# Tuning a minibinder against a bacterial signalling protein

The target is a signal transduction protein from Actinomycetota, or possibly one domain of it.

Target sequence: MIVADLAIRPAVTTLPDTRIDHVAALMTKAGVGSVIVVDHDRLVGIVTDRDLVVRVLALGLPGDARIDSVMSMNVVAVDAHADIRDAITSFGHHAVRRMPVVSGDQVVGLVSLDDLIVSLSTAFADVARGVNAQMLFPHASDPAAVPATA

The site is a mostly helical surface with an adjoining loop. The binder is a helical miniprotein of 64 residues.

Starting binder: MTSKEMFEIIEQLAEELLKYLRKDPEKRKRLKRFYKENKKLLKENAGNKEILAAFLQELKSFIQ

In silico complex, binder last:
């Protein structure tokens, strides 16, 4: 399974000189927690909603400051053709929740640790789709309903 | 993919989450306990992809 097989979100992008408050509005409008900063289609940064809390609100920075003043410039990204195990390693090693997905220099999307887990869960369920009730409920003596577990 | 491969992916993910949580020793300790307490259930249900998927969802709770 490669990164491109995951449920990759479309890249929501902005320019380096975009105002912080406009980026926050973009996050709300697009329903995303991260925005990729691009300059001439090149990946130059990433900013998360957590970054806005920690680097803007906590430090009292004005909302009309430029996004490149608070973005992460040393961006941890993953190649679209990389093995998903490499992506899992990157999330752990770099302690990042989100990574741009790249092919060459081009941003092709965004993957979060949450989305990786959901995609794996879906892939596990899809492989089991043809499985009869015995596989889903290994204790067949139970009624047809199985209590939800966490 | 095989149930063995899926179980191995879960083990890798748990290990990388422990690294991810290295600056939060209380969450790291909770994750380690959670995995230890549920490892037998995972092994007994290694062919049950819905249980494996549910366990993956529980690992998500340790992400900030």
């Amino acid at each position: 399974m490669i990164v491109a097989d995951l449920a990759i979100r479309p890249a929501v992008t902005t320019l380096p000189d975009t105002r912080i408050d406009h980026v926050a509005a973009l996050m709300t409008k697009a329903g995303v927690g991260s925005v990729i900063v691009v300059d001439h289609d090149r990946l130059v940064g990433i900013v998360t909603d957590r970054d806005l809390v920690v680097r803007v609100l906590a430090l009292g920075l004005p909302g009309d400051a430029r996004i490149d003043s608070v973005m992460s410039m040393n961006v941890v990204a993953v190649d679209a053709h990389a093995d998903i195990r490499d992506a899992i390693t990157s999330f752990g090693h770099h302690a990042v929740r989100r990574m741009p997905v790249v092919s060459g220099d081009q941003v092709v999307g965004l993957v979060s640790l949450d989305d990786l887990i959901v995609s794996l869960s879906t892939a596990f369920a899809d492989v089991a789709r043809g499985v009869n009730a015995q596989m889903l409920f290994p204790h067949a003596s139970d009624p047809a309903a199985v209590p939800a577990t966490a | 993919m095989t149930s063995k491969e899926m179980f191995e992916i879960i083990e890798q993910l748990a290990e990388e989450l422990l690294k991810y949580l290295r600056k939060d020793p209380e969450k790291r300790k909770r994750l380690k306990r959670f995995y230890k307490e549920n490892k037998k259930l995972l092994k007994e249900n290694a062919g049950n992809k819905e249980i494996l998927a549910a366990f993956l969802q529980e690992l998500k709770s340790f992400i900030q």

Every structure and effect on binding here is a computed best guess, not a measurement. Each variant is compared with the parent, the best design so far. Swapped residues are always the binder's, and the residues they touch are the target's.

## R22S + N45A + N48H

Q: Loop residue Arg22 hydrogen-bonds to the backbone of target Gly92 and His93. Asn45 and Asn48 make no steady contact. Do these swaps make a better binder?

A: No, a worse one is predicted. None of the new residues holds the target. Serine probably cannot span the gap that arginine bridges, though the other swaps may contribute.

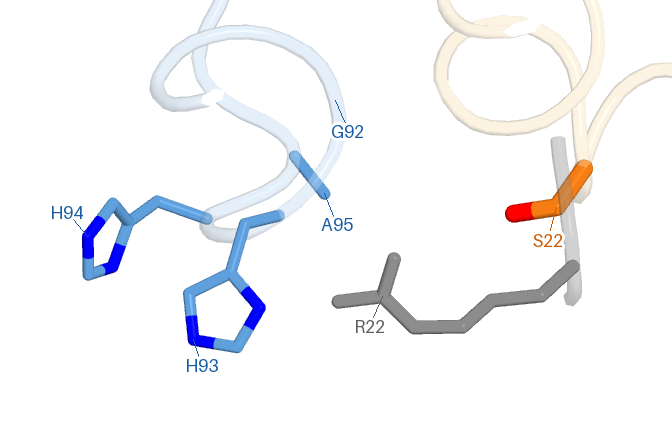
R22S near target residues Gly92 to Ala95, with old side chains gray, new ones orange and target residues blue in all close-ups. In every panel, a dashed line is a polar contact in that particular model; the discussion ignores those that don't recur across predictions.

## Q12D

Q: Gln12, in helix 1, lies against Arg85 and Ile88 and hydrogen-bonds to Thr89 and the Arg85 backbone. Is Q12D a gain, a loss or neutral?

A: A predicted gain, and this becomes the parent. The pose shifts and Asp12 forms a salt bridge with Arg85. Pairing opposite charges may outweigh the lost hydrogen bonds, and binder Ile9 also reaches target Ile84 and Phe124.

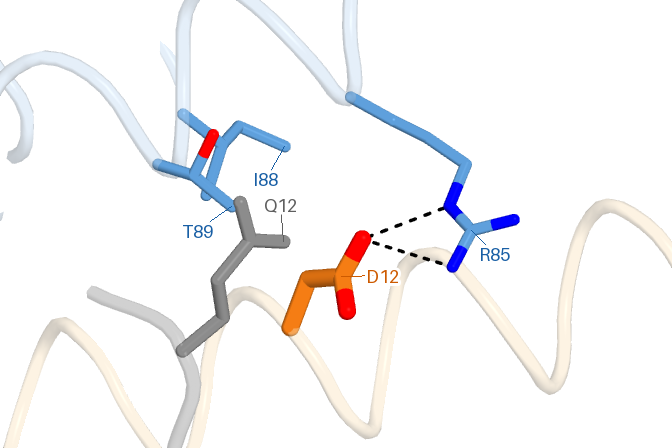
Q12D with target Arg85, Ile88 and Thr89.

## Q64M

Q: Gln64, the last residue, has no steady contact. I need a binder at least as good as the parent. Does Q64M clear that bar?

A: Yes, it is expected to match the parent, which stays. Methionine finds no lasting partner either.

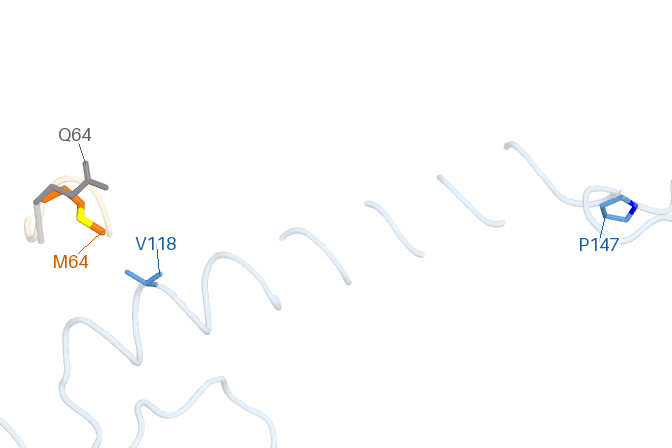
Q64M with target Val118 and Pro147.

## L13M + K49P

Q: Leu13, in helix 1, touches Ile88, Ile117 and Leu120. Lys49, at the start of helix 3, touches Val127. Does this pair improve the binder?

A: Yes, in the prediction, and both swaps carry forward. In a shifted pose, Met13 trades Leu120 for Leu116, while Pro49 meets Val127 and Ala128. Flexible methionine may fit this nonpolar patch better, and proline often suits a helix's first turn. Either could be responsible.

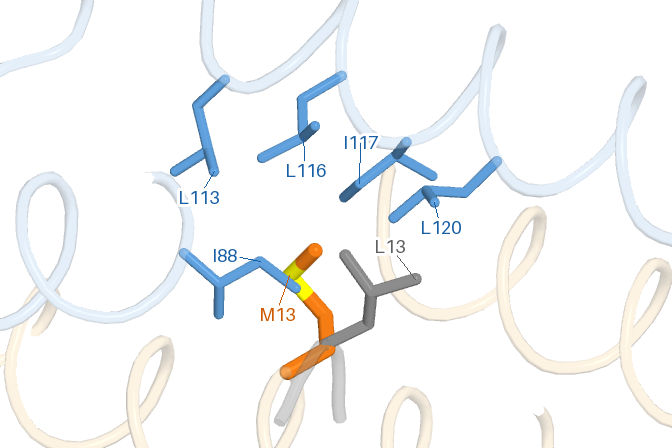
L13M among target Ile88, Leu113, Leu116, Ile117 and Leu120.

## E16S + L56M + I63V

Q: Glu16, in helix 1, rests on Ile88 and Thr89. In helix 3, Leu56 touches Leu120, Ser121 and Phe124, and Ile63 touches Leu113, Asp114 and Ile117. Gain, loss or neutral?

A: A computed gain, making this the parent. Ser16 hydrogen-bonds to the backbone of Ile88 and Gly92, Met56 adds Ile117, and Val63 exchanges Ile117 for Arg97. Binder Met13 and Leu17 now reach target Leu113. The helices may sit more snugly, but no single swap can take the credit.

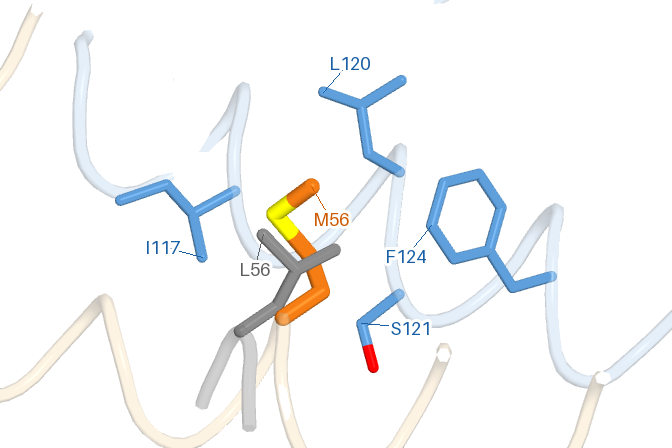
L56M against target Ile117, Leu120, Ser121 and Phe124.

## I9Y

Q: Ile9, in helix 1, contacts Arg85, Leu120 and Phe124. Is I9Y at least as good as the parent?

A: Yes, it is a predicted tie, and the parent stays. Tyr9 keeps those partners and adds Ile84, while binder Met1 loses target Met1. There seems to be room for a ring, but no reward.

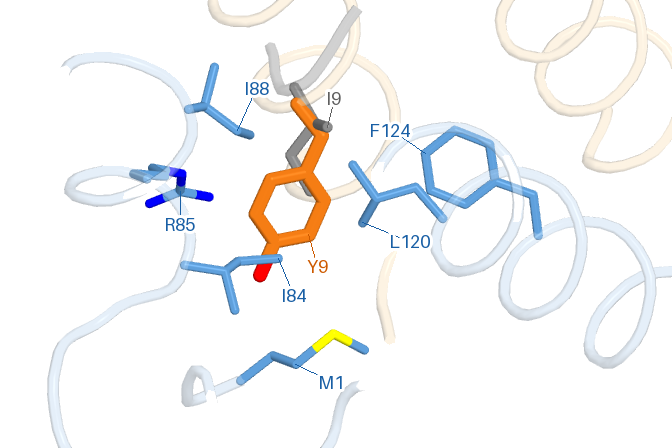
I9Y with target Ile84, Arg85, Leu120 and Phe124.

## A53G

Q: Ala53, in helix 3, touches Phe124 and Ala125, and its backbone hydrogen-bonds to Ser121. Does A53G make a better binder?

A: No, it is modelled as no different and is not kept. Gly53 loses the packing but retains the hydrogen bond, suggesting that the methyl group adds little.

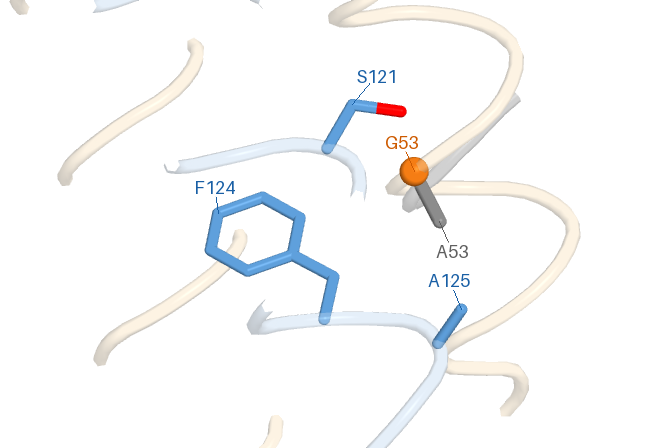
A53G beside target Ser121, Phe124 and Ala125.

## I10L + M13P + K60R

Q: Ile10 touches Phe124, Met13 sits among Ile88, Leu113, Leu116 and Ile117, and Lys60 touches Val118. Is this variant a gain, a loss or neutral?

A: A large predicted loss. No reliable placement emerges, so new contacts cannot be read. Proline is the likeliest cause, since in mid-helix it breaks a backbone hydrogen bond, and here it also removes a well-packed side chain.

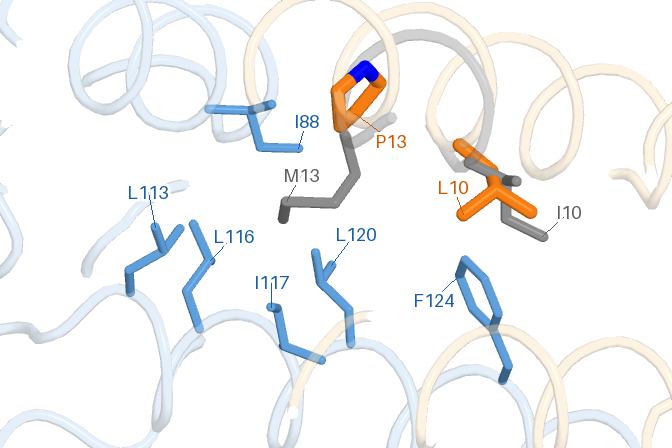
M13P and I10L, laid onto the parent's pose, near target Ile88, Leu113, Ile117 and Phe124.

## N48D

Q: Asn48, in the loop before helix 3, has no steady partner. Does N48D hold the parent's level?

A: Yes, it is expected to match it, so the parent stays. Asp48 also remains free of the target, apparently leaving its charge unused.

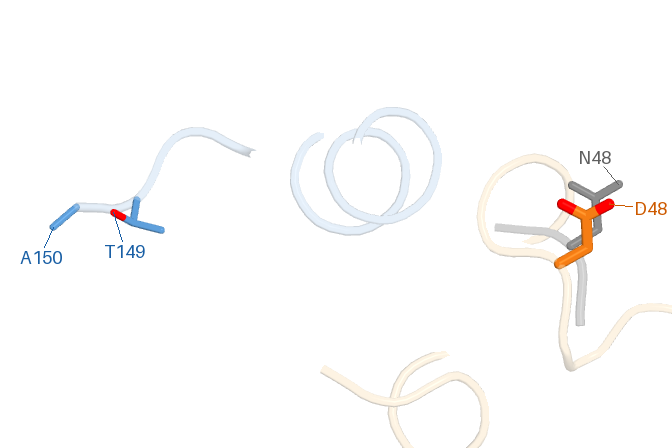
N48D with target Thr149 and Ala150.

## I9L + L17I + K60L

Q: Ile9 touches Arg85, Leu120 and Phe124, Leu17 touches Leu113, and Lys60 touches Val118. Do these swaps improve the binder?

A: No, the prediction is about the same, and none is kept. Leu9 loses Leu120 and Ile17 only grazes Ile117, while Leu60 adds Asp114 and Ile117. Small gains and losses may cancel.

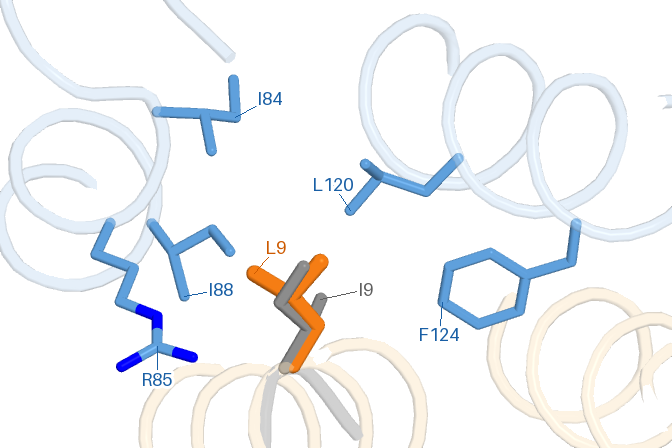
I9L with target Arg85, Leu120 and Phe124.

## I9V + S16E + Y20I

Q: Ile9 contacts Arg85, Leu120 and Phe124. Ser16 bonds to the Ile88 and Gly92 backbone, and Tyr20 covers Ala95, Val96, Arg97 and Leu113. Gain, loss or neutral?

A: A modelled loss. Val9 keeps its partners, but Glu16 packs without the hydrogen bonds, and Ile20 touches Phe91, Gly92 and Arg97. Binder Arg22 loses its backbone bonds too. A looser hold around the target's loop is a plausible cause.

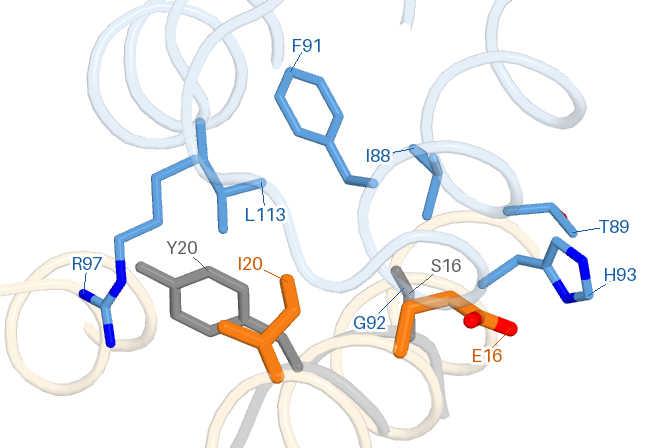
Y20I and S16E near target Ile88, Phe91, Gly92 and Arg97.

## M13L + S16D + M56L

Q: Met13 touches Ile88, Leu113, Leu116 and Ile117. Ser16 bonds to target backbone, and Met56 spans Ile117, Leu120, Ser121 and Phe124. Does this variant at least equal the parent?

A: No, it is predicted to fall far short. Leu13 reaches only Ile88 and Ile117, and Asp16 bonds to Thr89 instead of the backbone. Leu56 keeps the same partners, so positions 13 and 16 are the more visible suspects.

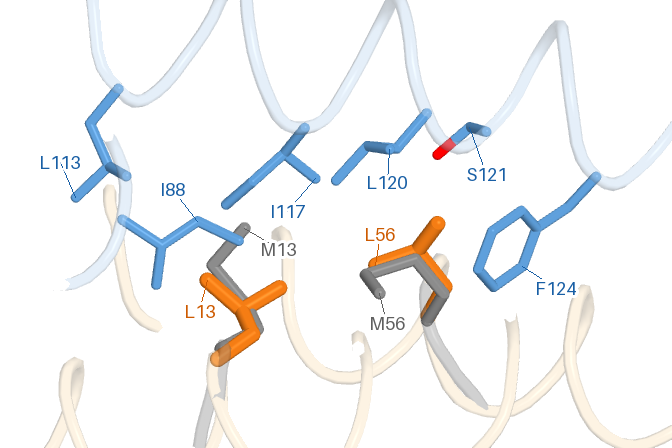
M56L and M13L, with the parent laid onto the new pose, near target Ile88, Ile117, Leu120 and Phe124.

## E8D + S16G + M56I

Q: Glu8 forms a salt bridge with Arg85, Ser16 bonds to the Ile88 and Gly92 backbone, and Met56 stretches from Ile117 to Phe124. Do these swaps make a better binder?

A: No, a worse one is computed. Asp8 preserves the bridge, but Gly16 merely brushes the target, and Ile56 loses Ile117 and Leu120. The missing hydroxyl and shorter reach probably loosen both contacting helices.

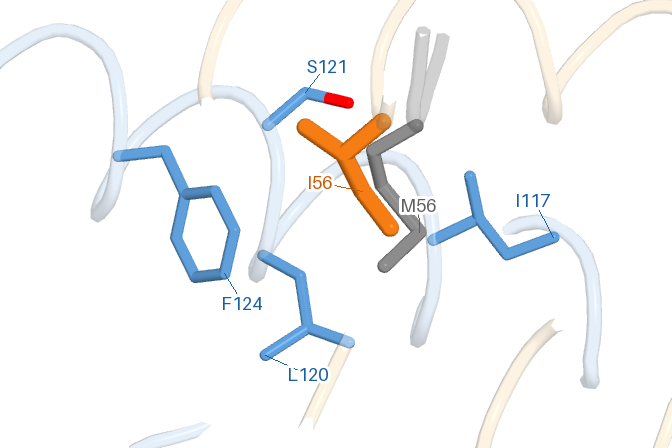
M56I with target Ile117, Leu120, Ser121 and Phe124.

## S16I + G47A + A53F

Q: Ser16 and the Ala53 backbone both hydrogen-bond to the target, while loop residue Gly47 has no steady contact. How would you label this variant: gain, loss or neutral?

A: A large loss, by prediction. Ile16 lies against Ile88, Gly92 and Leu113, Phe53 against Phe124, Ala125 and Ala128, and Ala47 stays clear. The hydrogen bonds at both positions vanish, and binder Met13 loses target Leu113 and Leu116. Bulk at two close approaches may wedge the helices out of place.

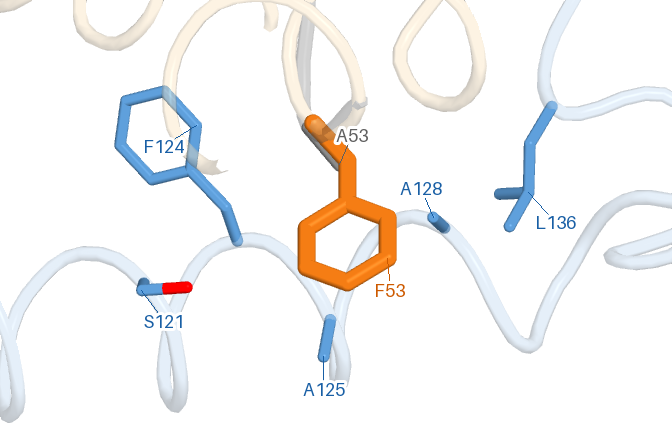
A53F, with the parent laid onto the new pose, near target Ser121, Phe124, Ala125 and Ala128.

## L17I

Q: Leu17, in helix 1, touches Leu113. If I need to do no worse than the parent, will L17I serve?

A: Yes, it is modelled as equal, though not adopted. Ile17 just skims Ile117, and binder Val63 loses target Arg97 and Asp114. These contacts appear dispensable.

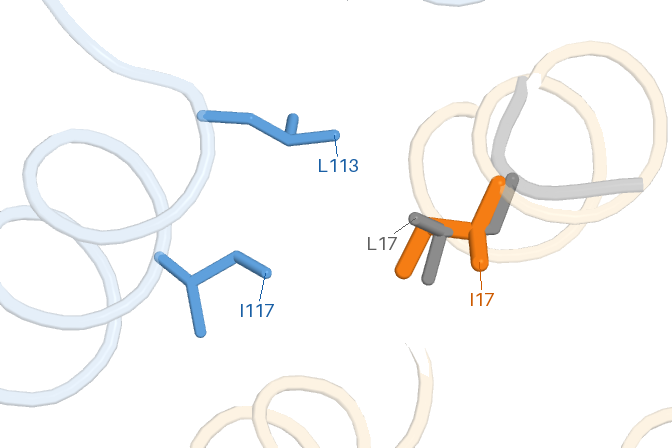
L17I with target Leu113 and Ile117.

## I9M + M56F + K60E

Q: Ile9 meets Arg85, Leu120 and Phe124, Met56 spans Ile117 to Phe124, and Lys60 rests on Val118. Is this variant a better binder?

A: No, it is predicted to be worse. Met9 trades Leu120 for Ile84, Phe56 keeps the same partners, and Glu60 touches Ile117 and bonds to Ser121. The pose shifts, costing binder Met13 its Leu113 contact. The rigid ring may force that movement, but the contacts do not settle it.

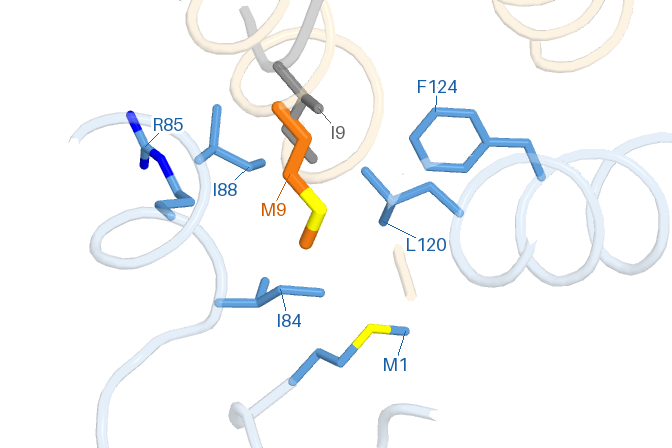
I9M with target Ile84, Arg85, Leu120 and Phe124.

## D12L + L52M + Q57L

Q: Asp12 pairs with Arg85. In helix 3, Leu52 touches Phe124, and Gln57 grazes Ile117, Val118 and Ser121. Gain, loss or neutral?

A: Neutral in the prediction, so the parent stays. Leu12 packs against Arg85 and Ile88, while Met52 and Leu57 repeat the old contacts. Nonpolar packing may make up for the salt bridge, which appears replaceable in this combination.

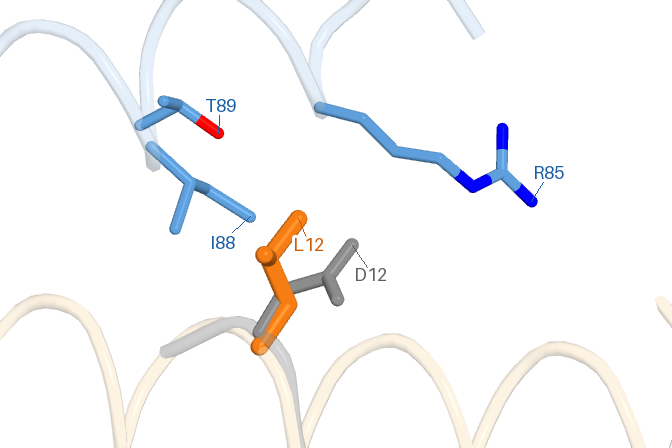
D12L with target Arg85, Ile88 and Thr89.

## D12Q + R22L

Q: Asp12 forms its salt bridge with Arg85, and Arg22 bonds to the Gly92 and His93 backbone. Does this pair meet the parent's standard?

A: No, it is expected to fall short. Gln12 only leans on Arg85, and Leu22 has no steady contact. Both probably cost something: aspartate beat glutamine in the earlier single swap, and the other variant lacking Arg22 also lost ground.

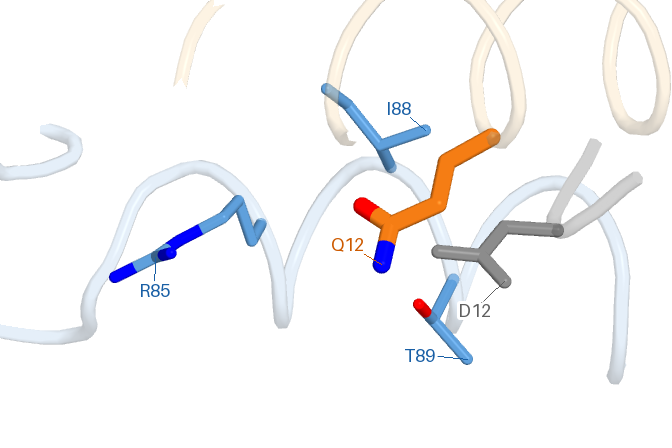
D12Q with target Arg85, Ile88 and Thr89.

## The best design

The best design carries Q12D + L13M + E16S + K49P + L56M + I63V. It is predicted to bind far better than the start, with a confidently modelled interface.

Final binder: MTSKEMFEIIEDMAESLLKYLRKDPEKRKRLKRFYKENKKLLKENAGNPEILAAFMQELKSFVQ

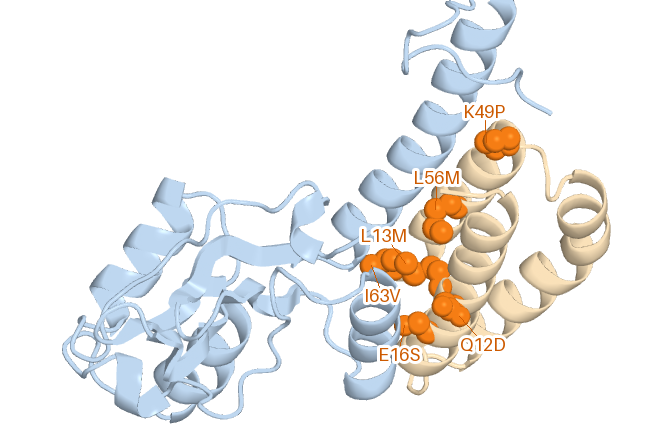
The final complex, with the target pale blue, the binder pale orange and side chains that differ from the start as orange spheres.

## What this target wants

The predictions favor two helices covering the target's nonpolar strip from Leu113 to Ala128, together with Ile88. Long, flexible methionines at binder positions 13 and 56 suit it, although neither was changed alone. Nonpolar residues at 6, 9, 10 and 52 surround target Phe124, with Pro49 alongside.

They also favor polar anchors. Binder Glu8 and Asp12 pair with target Arg85, though leucine at 12 is tolerated in one combination. Binder Ser16 and Arg22 reach the target backbone around Gly92, beside Tyr20 on the target's loop. Every variant replacing Ser16 or Arg22 fares worse, always with other swaps present.

Binder positions 9, 17, 48 and 64 accept the single swaps tried without predicted benefit. The predictions argue against proline inside helix 1, bulk at 16 or 53, and giving up backbone hydrogen bonds for extra packing.